Interviewer: A tryptophan sits in a loop of our target, a crystallin from Actinomycetes, at the site a nanobody is designed to cover.

The target sequence is: MTGRRAATTLWRPTGPTELALVRELDWRAWPPRLPEQPIFYPVLNEDYAVRIARDWNVKHDGAGYVTRFDVDTEFLSRYPVRQAGGRTILELWVPAEELDEFNAHIVGEIQVVHEFP

The starting nanobody is: QVQLQESGGGLVQPGSSLRLSCAASGFTFSDYTMHWVRQAPGKGPEWVSIISNDGGVTNYATSVKGRFSISRDNPSKTLYLQMNSLRPEDSAVYYCARESPYKFSSNPSLEYDYRGQGTQVTVSS

Predicted structure:
């Protein structure tokens, strides 16, 4: 019964300020949400994350990054997958108050896989 | 011109129900994810609920889950929030808000690109 634990790969586009906080958390957790940011949005498609980081985070935050991280698949079943546009525009909605529990189910480290200056 | 207009607030006793409405105009309502957000005096905004563009997926803040229900009627371009078992801590101005494409920014002012003027809900004995 003890095969590999099932993990789902997620991505998140982000800017320099949030990335610095992830670094301060040793690449193991996402920082708490600001009061006006009630939802943490991981995404299920790398291409979606790349478009946001390149086209929006660069413009509004000064730089864009795409991160990649794995989360226990069974835990993720509590969050419906949302299609926010075309077939590949998939995201999860993690309420801010659940983020500590979500962080506890991250497997391994959060990695930067793309950078846009 | 995007417009969102909330209504249905009022002064009610604890345990009461209210149904808020939000009339949308100036955009293709059925293309957009919508939110309810509330703000009590002297506090920052608090997210309440979200509903997908087709109404098929919803979620709620832990503080209201099981008591509040979000819905939408796309033909009439109207968003709703049914609030049951109201408590004094639910007192706030309630806003409907259209989800922004900038929701991945560290800047919270970009989370929603439009919201209405709000409707006051006051729960007191």
């Amino acid at each position: 019964m003890t095969g590999r634990r099932a993990a789902t790969t997620l991505w998140r586009p982000t800017g320099p300020t949030e990335l610095a906080l992830v670094r301060e958390l040793d690449w193991r957790a996402w920082p708490p949400r600001l009061p006006e940011q009630p939802i943490f949005y991981p995404v299920l498609n790398e291409d979606y994350a790349v478009r946001i980081a390149r086209d929006w985070n660069v413009k509004h935050d000064g730089a864009g990054y795409v991160t990649r991280f794995d989360v226990d698949t069974e835990f993720l079943s509590r969050y419906p997958v949302r299609q926010a546009g075309g077939r590949t525009i998939l995201e999860l909605w993690v309420p801010a108050e659940e983020l500590d529990e979500f962080n506890a189910h991250i497997v391994g480290e959060i990695q930067v896989v793309h950078e846009f200056p | 011109q995007v417009q969102l207009q909330e209504s249905g607030g009022g002064l009610v006793q604890p345990g009461s129900s209210l149904r808020l409405s939000c009339a949308a105009s100036g955009f293709t309502f059925s293309d957009y994810t919508m939110h309810w957000v509330r703000q009590a005096p002297g506090k920052g905004p608090e997210w309440v609920s979200i509903i997908s563009n087709d109404g098929g997926v919803t979620n709620y803040a832990t503080s209201v889950k099981g008591r509040f229900s979000i819905s939408r009627d796309n033909p009439s371009k109207t968003l709703y929030l049914q609030m049951n078992s109201l408590r004094p801590e639910d007192s706030a101005v309630y806003y409907c808000a259209r989800e922004s494409p900038y929701k991945f920014s560290s800047n919270p002012s970009l989370e929603y690109d439009y919201r209405g003027q709000g409707t006051q809900v006051t729960v007191s004995s």

How do they meet?

Designer: That tryptophan, W93, lies against the binder's T33 in CDR1 and I50 in CDR2, numbering each chain sequentially. CDR3 covers the target's Y41, its loop around Q37 and helical residues from Y48 to D61. Every structure and outcome here is a computed prediction rather than a measurement.

Interviewer: Up, down or flat: binding after S105Y?

Designer: Down, by prediction, so the parent, our best design so far, stays. Its CDR3 serine hydrogen-bonds to the target's D61 and, through its backbone, to Q37. Tyrosine may be too bulky here, but the mutant has no reliable pose to inspect.

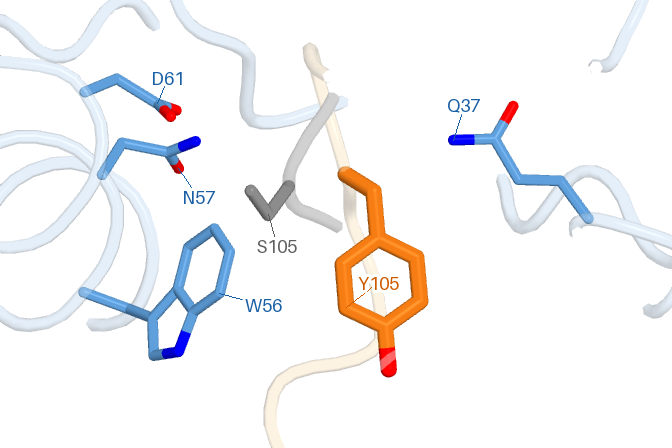
S105Y is shown with the old side chain gray, the new one orange, and target residues Q37, W56, N57 and D61 blue. In every panel, a dashed line is a polar contact in that particular model; the text follows the consensus of the predictions, so the two can differ.

Interviewer: Is the V57A/E111W mutant tighter or looser than the parent?

Designer: Tighter, as modelled, and it becomes the parent. In CDR2, A57 keeps valine's contact with the target's R82 and adds W93. In CDR3, E111 only grazes the target, whereas W111 rests against its L34, E36 and Q37. A broad ring may suit that loop better than an acid near E36, though this mutant alone can't divide the credit. The binder also loses hydrogen bonds from F104 and S105 to target N57 and D61, and P108's contact with E36.

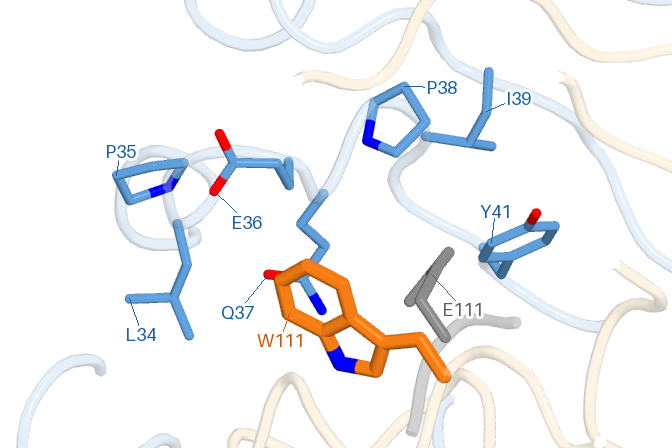
E111W is shown beside the target's L34, E36, Q37 and Y41.

Interviewer: Does Y102K make a better binder?

Designer: No, it's predicted to be about the same, and we keep tyrosine. In CDR3, Y102 lies against the target's W56, N57 and H60 and hydrogen-bonds to N57 and D61. Lysine retains only the W56 and H60 contacts, but the binder's F104 and S105 regain their hydrogen bonds, which may compensate.

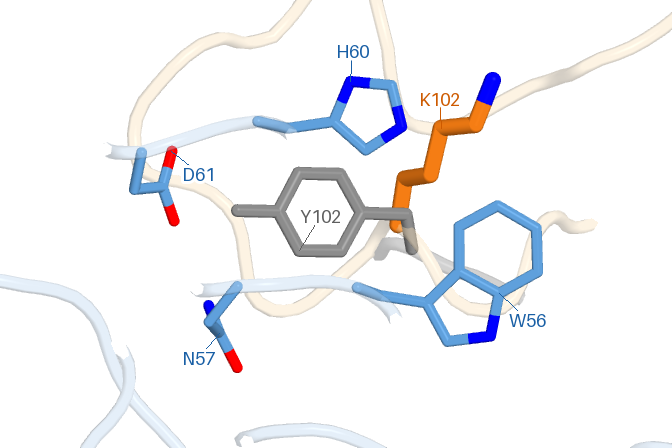
Y102K is shown with the target's W56, N57, H60 and D61.

Interviewer: True or false: G56D boosts affinity.

Designer: False; computed affinity stays level, and the parent stands. G56 in CDR2 just brushes the target's R82, while aspartate forms a salt bridge with it, and the binder's S105 regains its bond to target D61. The bridge may only repay the cost of stripping water from the charges.

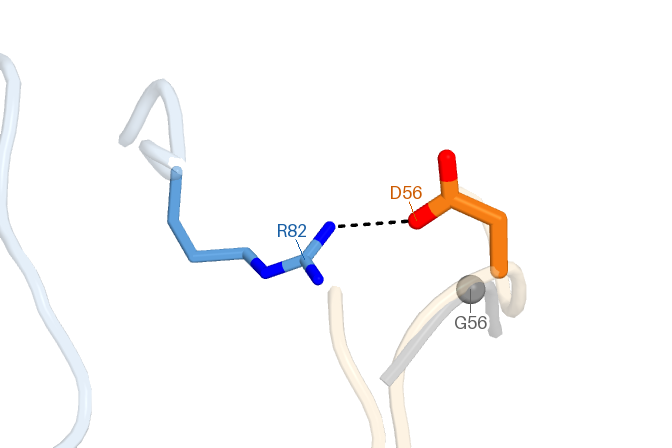
G56D is shown beside the target's R82.

Interviewer: Which way does binding go with F104L?

Designer: Far down, in the prediction. The parent's F104, in CDR3, nestles among the target's P13, Y41, V43, Y48 and I52. With leucine, no dependable pose emerges. I infer that this hydrophobic pocket needs a large, flat ring, which a smaller branched side chain can't replace.

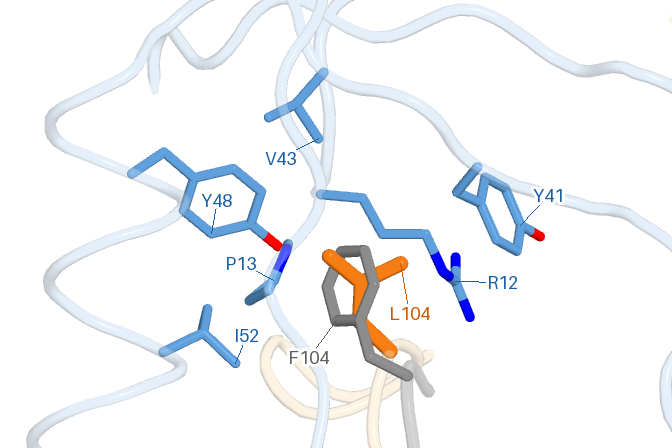
F104L is shown among the target's P13, Y41, V43, Y48 and I52.

Interviewer: Tighter or looser with S106F?

Designer: Neither; expected affinity matches the parent's, so serine stays. S106 in CDR3 hardly reaches the target's T17 and L34, while phenylalanine lies against E18, L21, R33 and L34. The contacts don't explain why that added packing brings no gain.

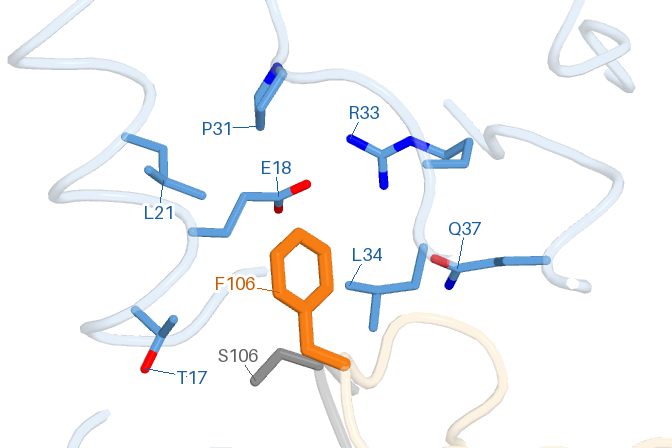
S106F is shown with the target's T17, E18, L21, R33 and L34.

Interviewer: Does I50Y improve the binder?

Designer: No, it's predicted to be worse. Isoleucine leans on the target's W93, and tyrosine adds P38 and I39. New hydrogen bonds appear elsewhere, while the binder's P101 loses contact with target W56. Perhaps the larger ring shifts the nanobody into a poorer overall fit.

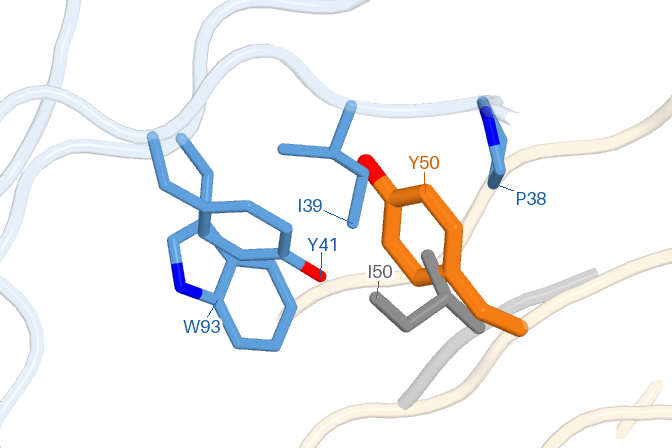
I50Y is shown with the target's P38, I39, Y41 and W93.

Interviewer: True or false: A57V raises affinity.

Designer: False; modelled affinity falls, and alanine stays. Both side chains touch the target's R82 and W93, so contacts alone don't explain it. This reversal does isolate part of the earlier double change: with the binder's W111 present, alanine is favored, possibly because it allows a closer approach.

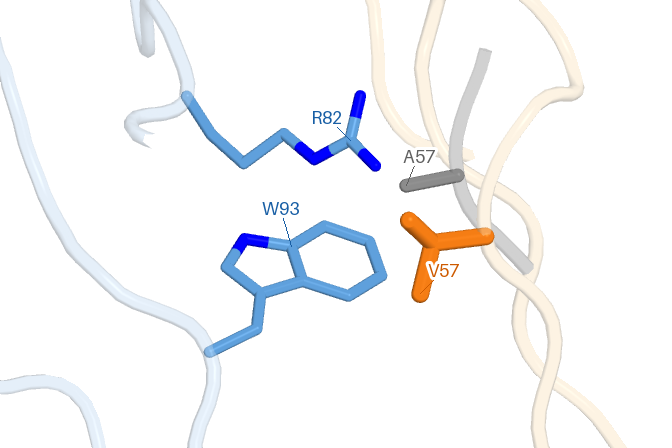
A57V is shown beside the target's R82 and W93.

Interviewer: Up, down or flat after K103I?

Designer: Sharply down, as computed. In CDR3, K103 lies along the target's Y41 and forms a salt bridge with its E91. The mutant can't be placed with confidence. Lysine offers a long hydrocarbon stem with a charged tip, and isoleucine probably suffers from having neither the reach nor the charge.

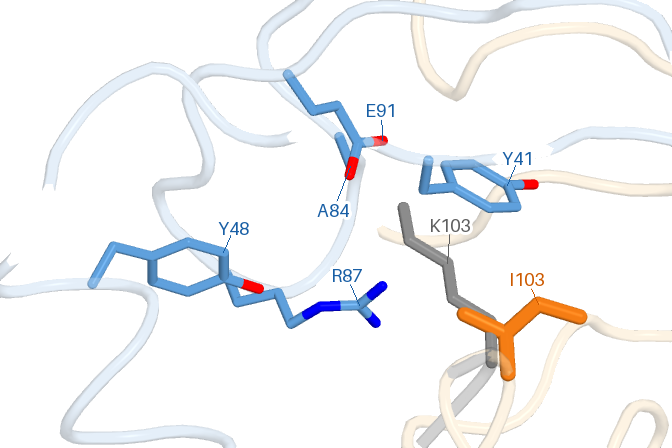
K103I is shown with the target's Y41, Y48 and E91.

Interviewer: Is the D54N mutant tighter or looser?

Designer: Neither, by prediction, so the parent is unchanged. D54 in CDR2 only skims the target's R82, and asparagine makes no lasting contact. The charge seems to contribute little in this parent.

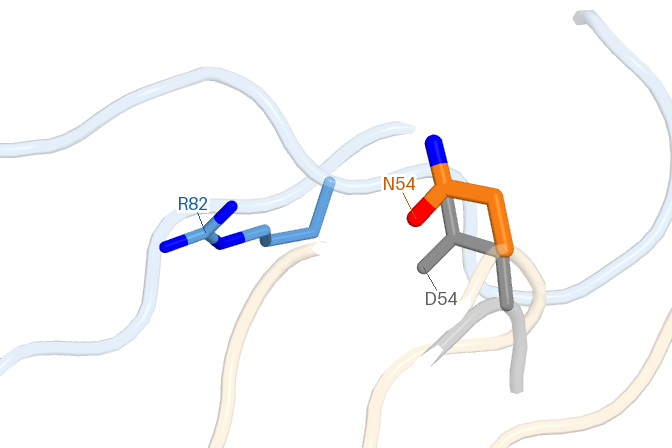
D54N is shown near the target's R82.

Interviewer: Is the binder better with I50W?

Designer: No, it's predicted to be far worse. Where isoleucine fits against the target's W93, tryptophan leaves no trustworthy pose. Together with tyrosine, that suggests limited room: the bigger the ring, the greater the penalty.

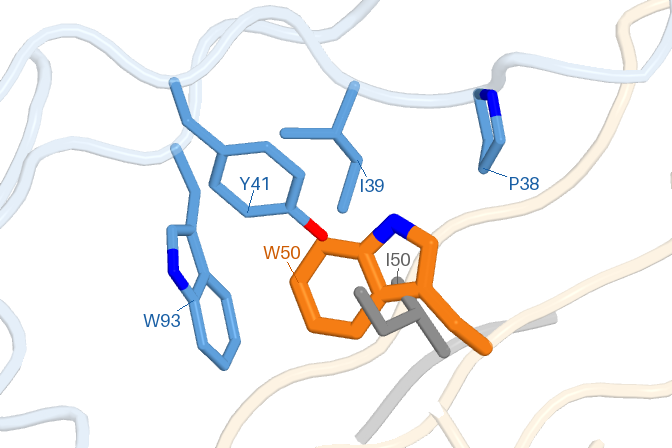
I50W is shown with the target's P38, I39, Y41 and W93.

Interviewer: True or false: G56D/S109L strengthens binding.

Designer: False; predicted binding holds level, and neither change is kept. This time D56, like glycine, only grazes the target's R82, so the earlier salt bridge looks unreliable. Position 109 in CDR3 has no stable target contact as serine or leucine.

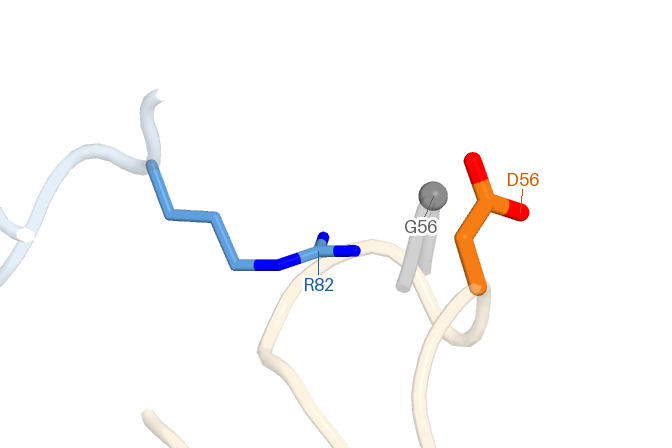
G56D is shown near the target's R82.

Interviewer: Does binding rise, fall or stay flat with S52N?

Designer: It stays flat in the model, and serine remains. Either residue at this CDR2 position rests on the target's W93, although the binder's T33 loses its W93 contact in the mutant. Both small polar side chains appear acceptable.

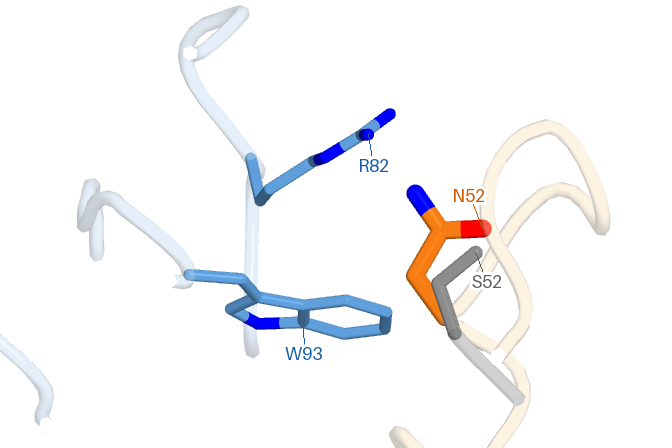
S52N is shown with the target's R82 and W93.

Interviewer: Against the parent, is P101E tighter or looser?

Designer: Tighter, by prediction, and this is the new parent. Proline in CDR3 touches only the target's W56. Glutamate keeps that contact, adds a hydrogen bond to W56, lies against I52 and forms a salt bridge with R51. It seems well matched to this helical patch, with its stem on hydrophobic surface and its carboxylate near a positive charge and the indole NH.

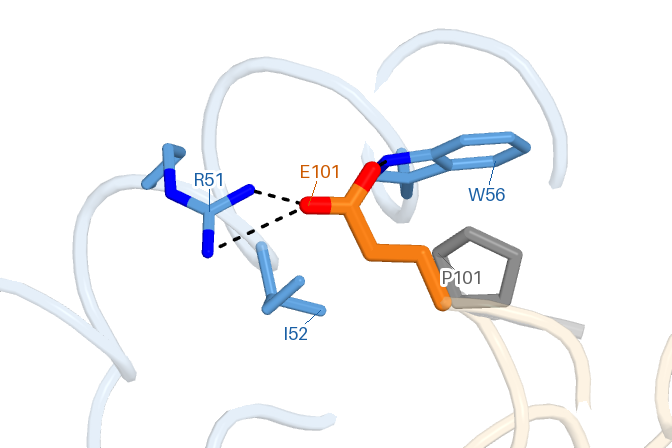
P101E is shown with the target's R51, I52 and W56.

Interviewer: Does Y102E make this parent a better binder?

Designer: No, a worse one, as modelled. Tyrosine here contacts the target's I52, W56, N57 and H60, with hydrogen bonds to N57 and D61. Glutamate keeps only W56 and H60, hydrogen-bonding to the latter, while the binder's S105 trades its bond to target Q37 for one to D61. A negative charge near D61 may be the cost.

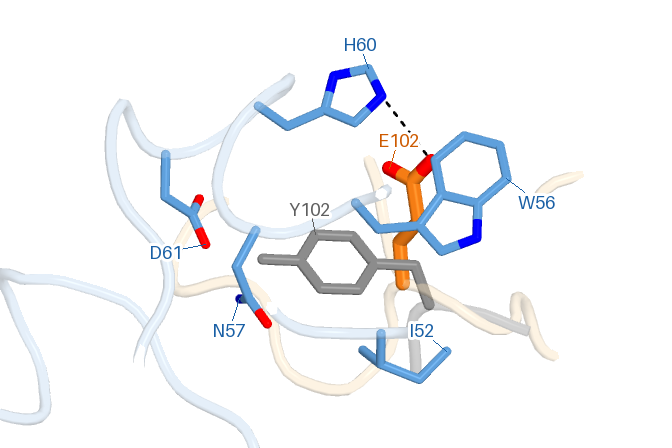
Y102E is shown with the target's I52, W56, N57, H60 and D61.

Interviewer: True or false: A57S/E101D increases affinity.

Designer: False; expected affinity drops steeply, and neither change is kept. S57 still touches the target's W93 and replaces packing against R82 with a hydrogen bond. D101 loses glutamate's links to target R51 and W56, and scarcely reaches Y48 and I52. Aspartate is plausibly too short, but the serine could share the blame.

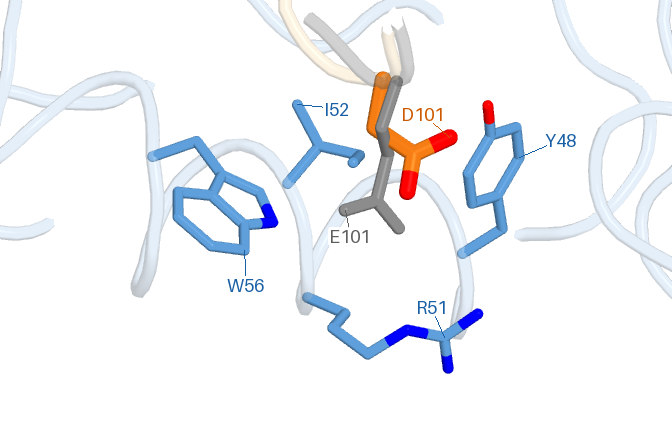
E101D is shown with the target's Y48, R51, I52 and W56.

Interviewer: Up, down or flat: binding after Y102Q?

Designer: Up, in the prediction, and the change is kept. Glutamine gives up tyrosine's hydrogen bonds to the target's N57 and D61, stays against W56 and hydrogen-bonds to H60. In the binder's framework, E46 now touches target E36 and the W47 backbone bonds to it, while S105 loses its bond to target Q37. Glutamate also bonds to H60, so glutamine's advantage may lie in being neutral, or in the framework contacts that accompany it.

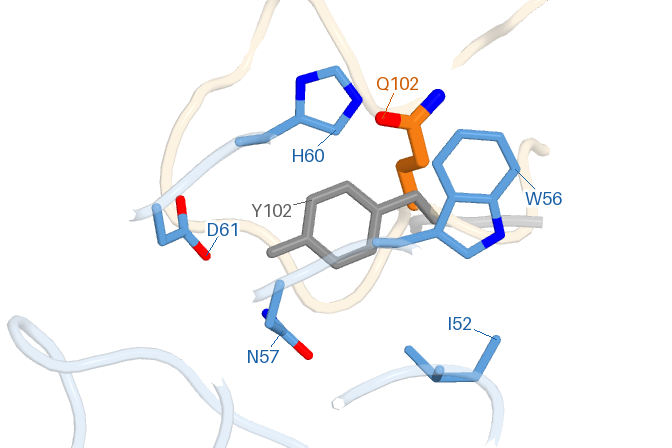
Y102Q is shown with the target's I52, W56, N57, H60 and D61.

Interviewer: Which design is best overall?

Designer: The one carrying V57A/P101E/Y102Q/E111W. It's predicted to bind far better than the start, with moderate confidence in the modelled interface.

Its sequence is: QVQLQESGGGLVQPGSSLRLSCAASGFTFSDYTMHWVRQAPGKGPEWVSIISNDGGATNYATSVKGRFSISRDNPSKTLYLQMNSLRPEDSAVYYCARESEQKFSSNPSLWYDYRGQGTQVTVSS

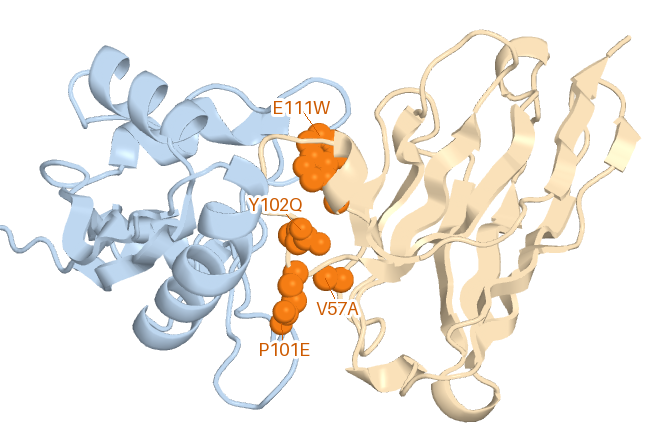
The whole final complex is shown with the target pale blue, the binder pale orange and the side chains that differ from the start as orange spheres.

Interviewer: What does this target want from a binder?

Designer: The predictions favor a CDR3 anchored by an aromatic ring, F104, in the pocket around the target's Y41 and Y48, and a long positive side chain, K103, reaching its E91. Beside those, they favor glutamate at binder position 101 for the target's R51 and W56, and neutral, polar glutamine at 102 for its H60. The binder's W111 covers the target's loop from L34 to Q37, though its own contribution is never isolated. Around the target's W93, they favor modest hydrophobic side chains, the binder's I50 and A57.

They disfavor large rings at binder positions 50 and 105, valine at 57, an acid at 102, aliphatic substitutes at 103 and 104, and serine at 57 combined with aspartate at 101. The changes at 52, 54, 56, 106 and 109 make little predicted difference, even where they add contacts. What the predictions seem to reward is side chains whose length, shape and charge fit the central patch.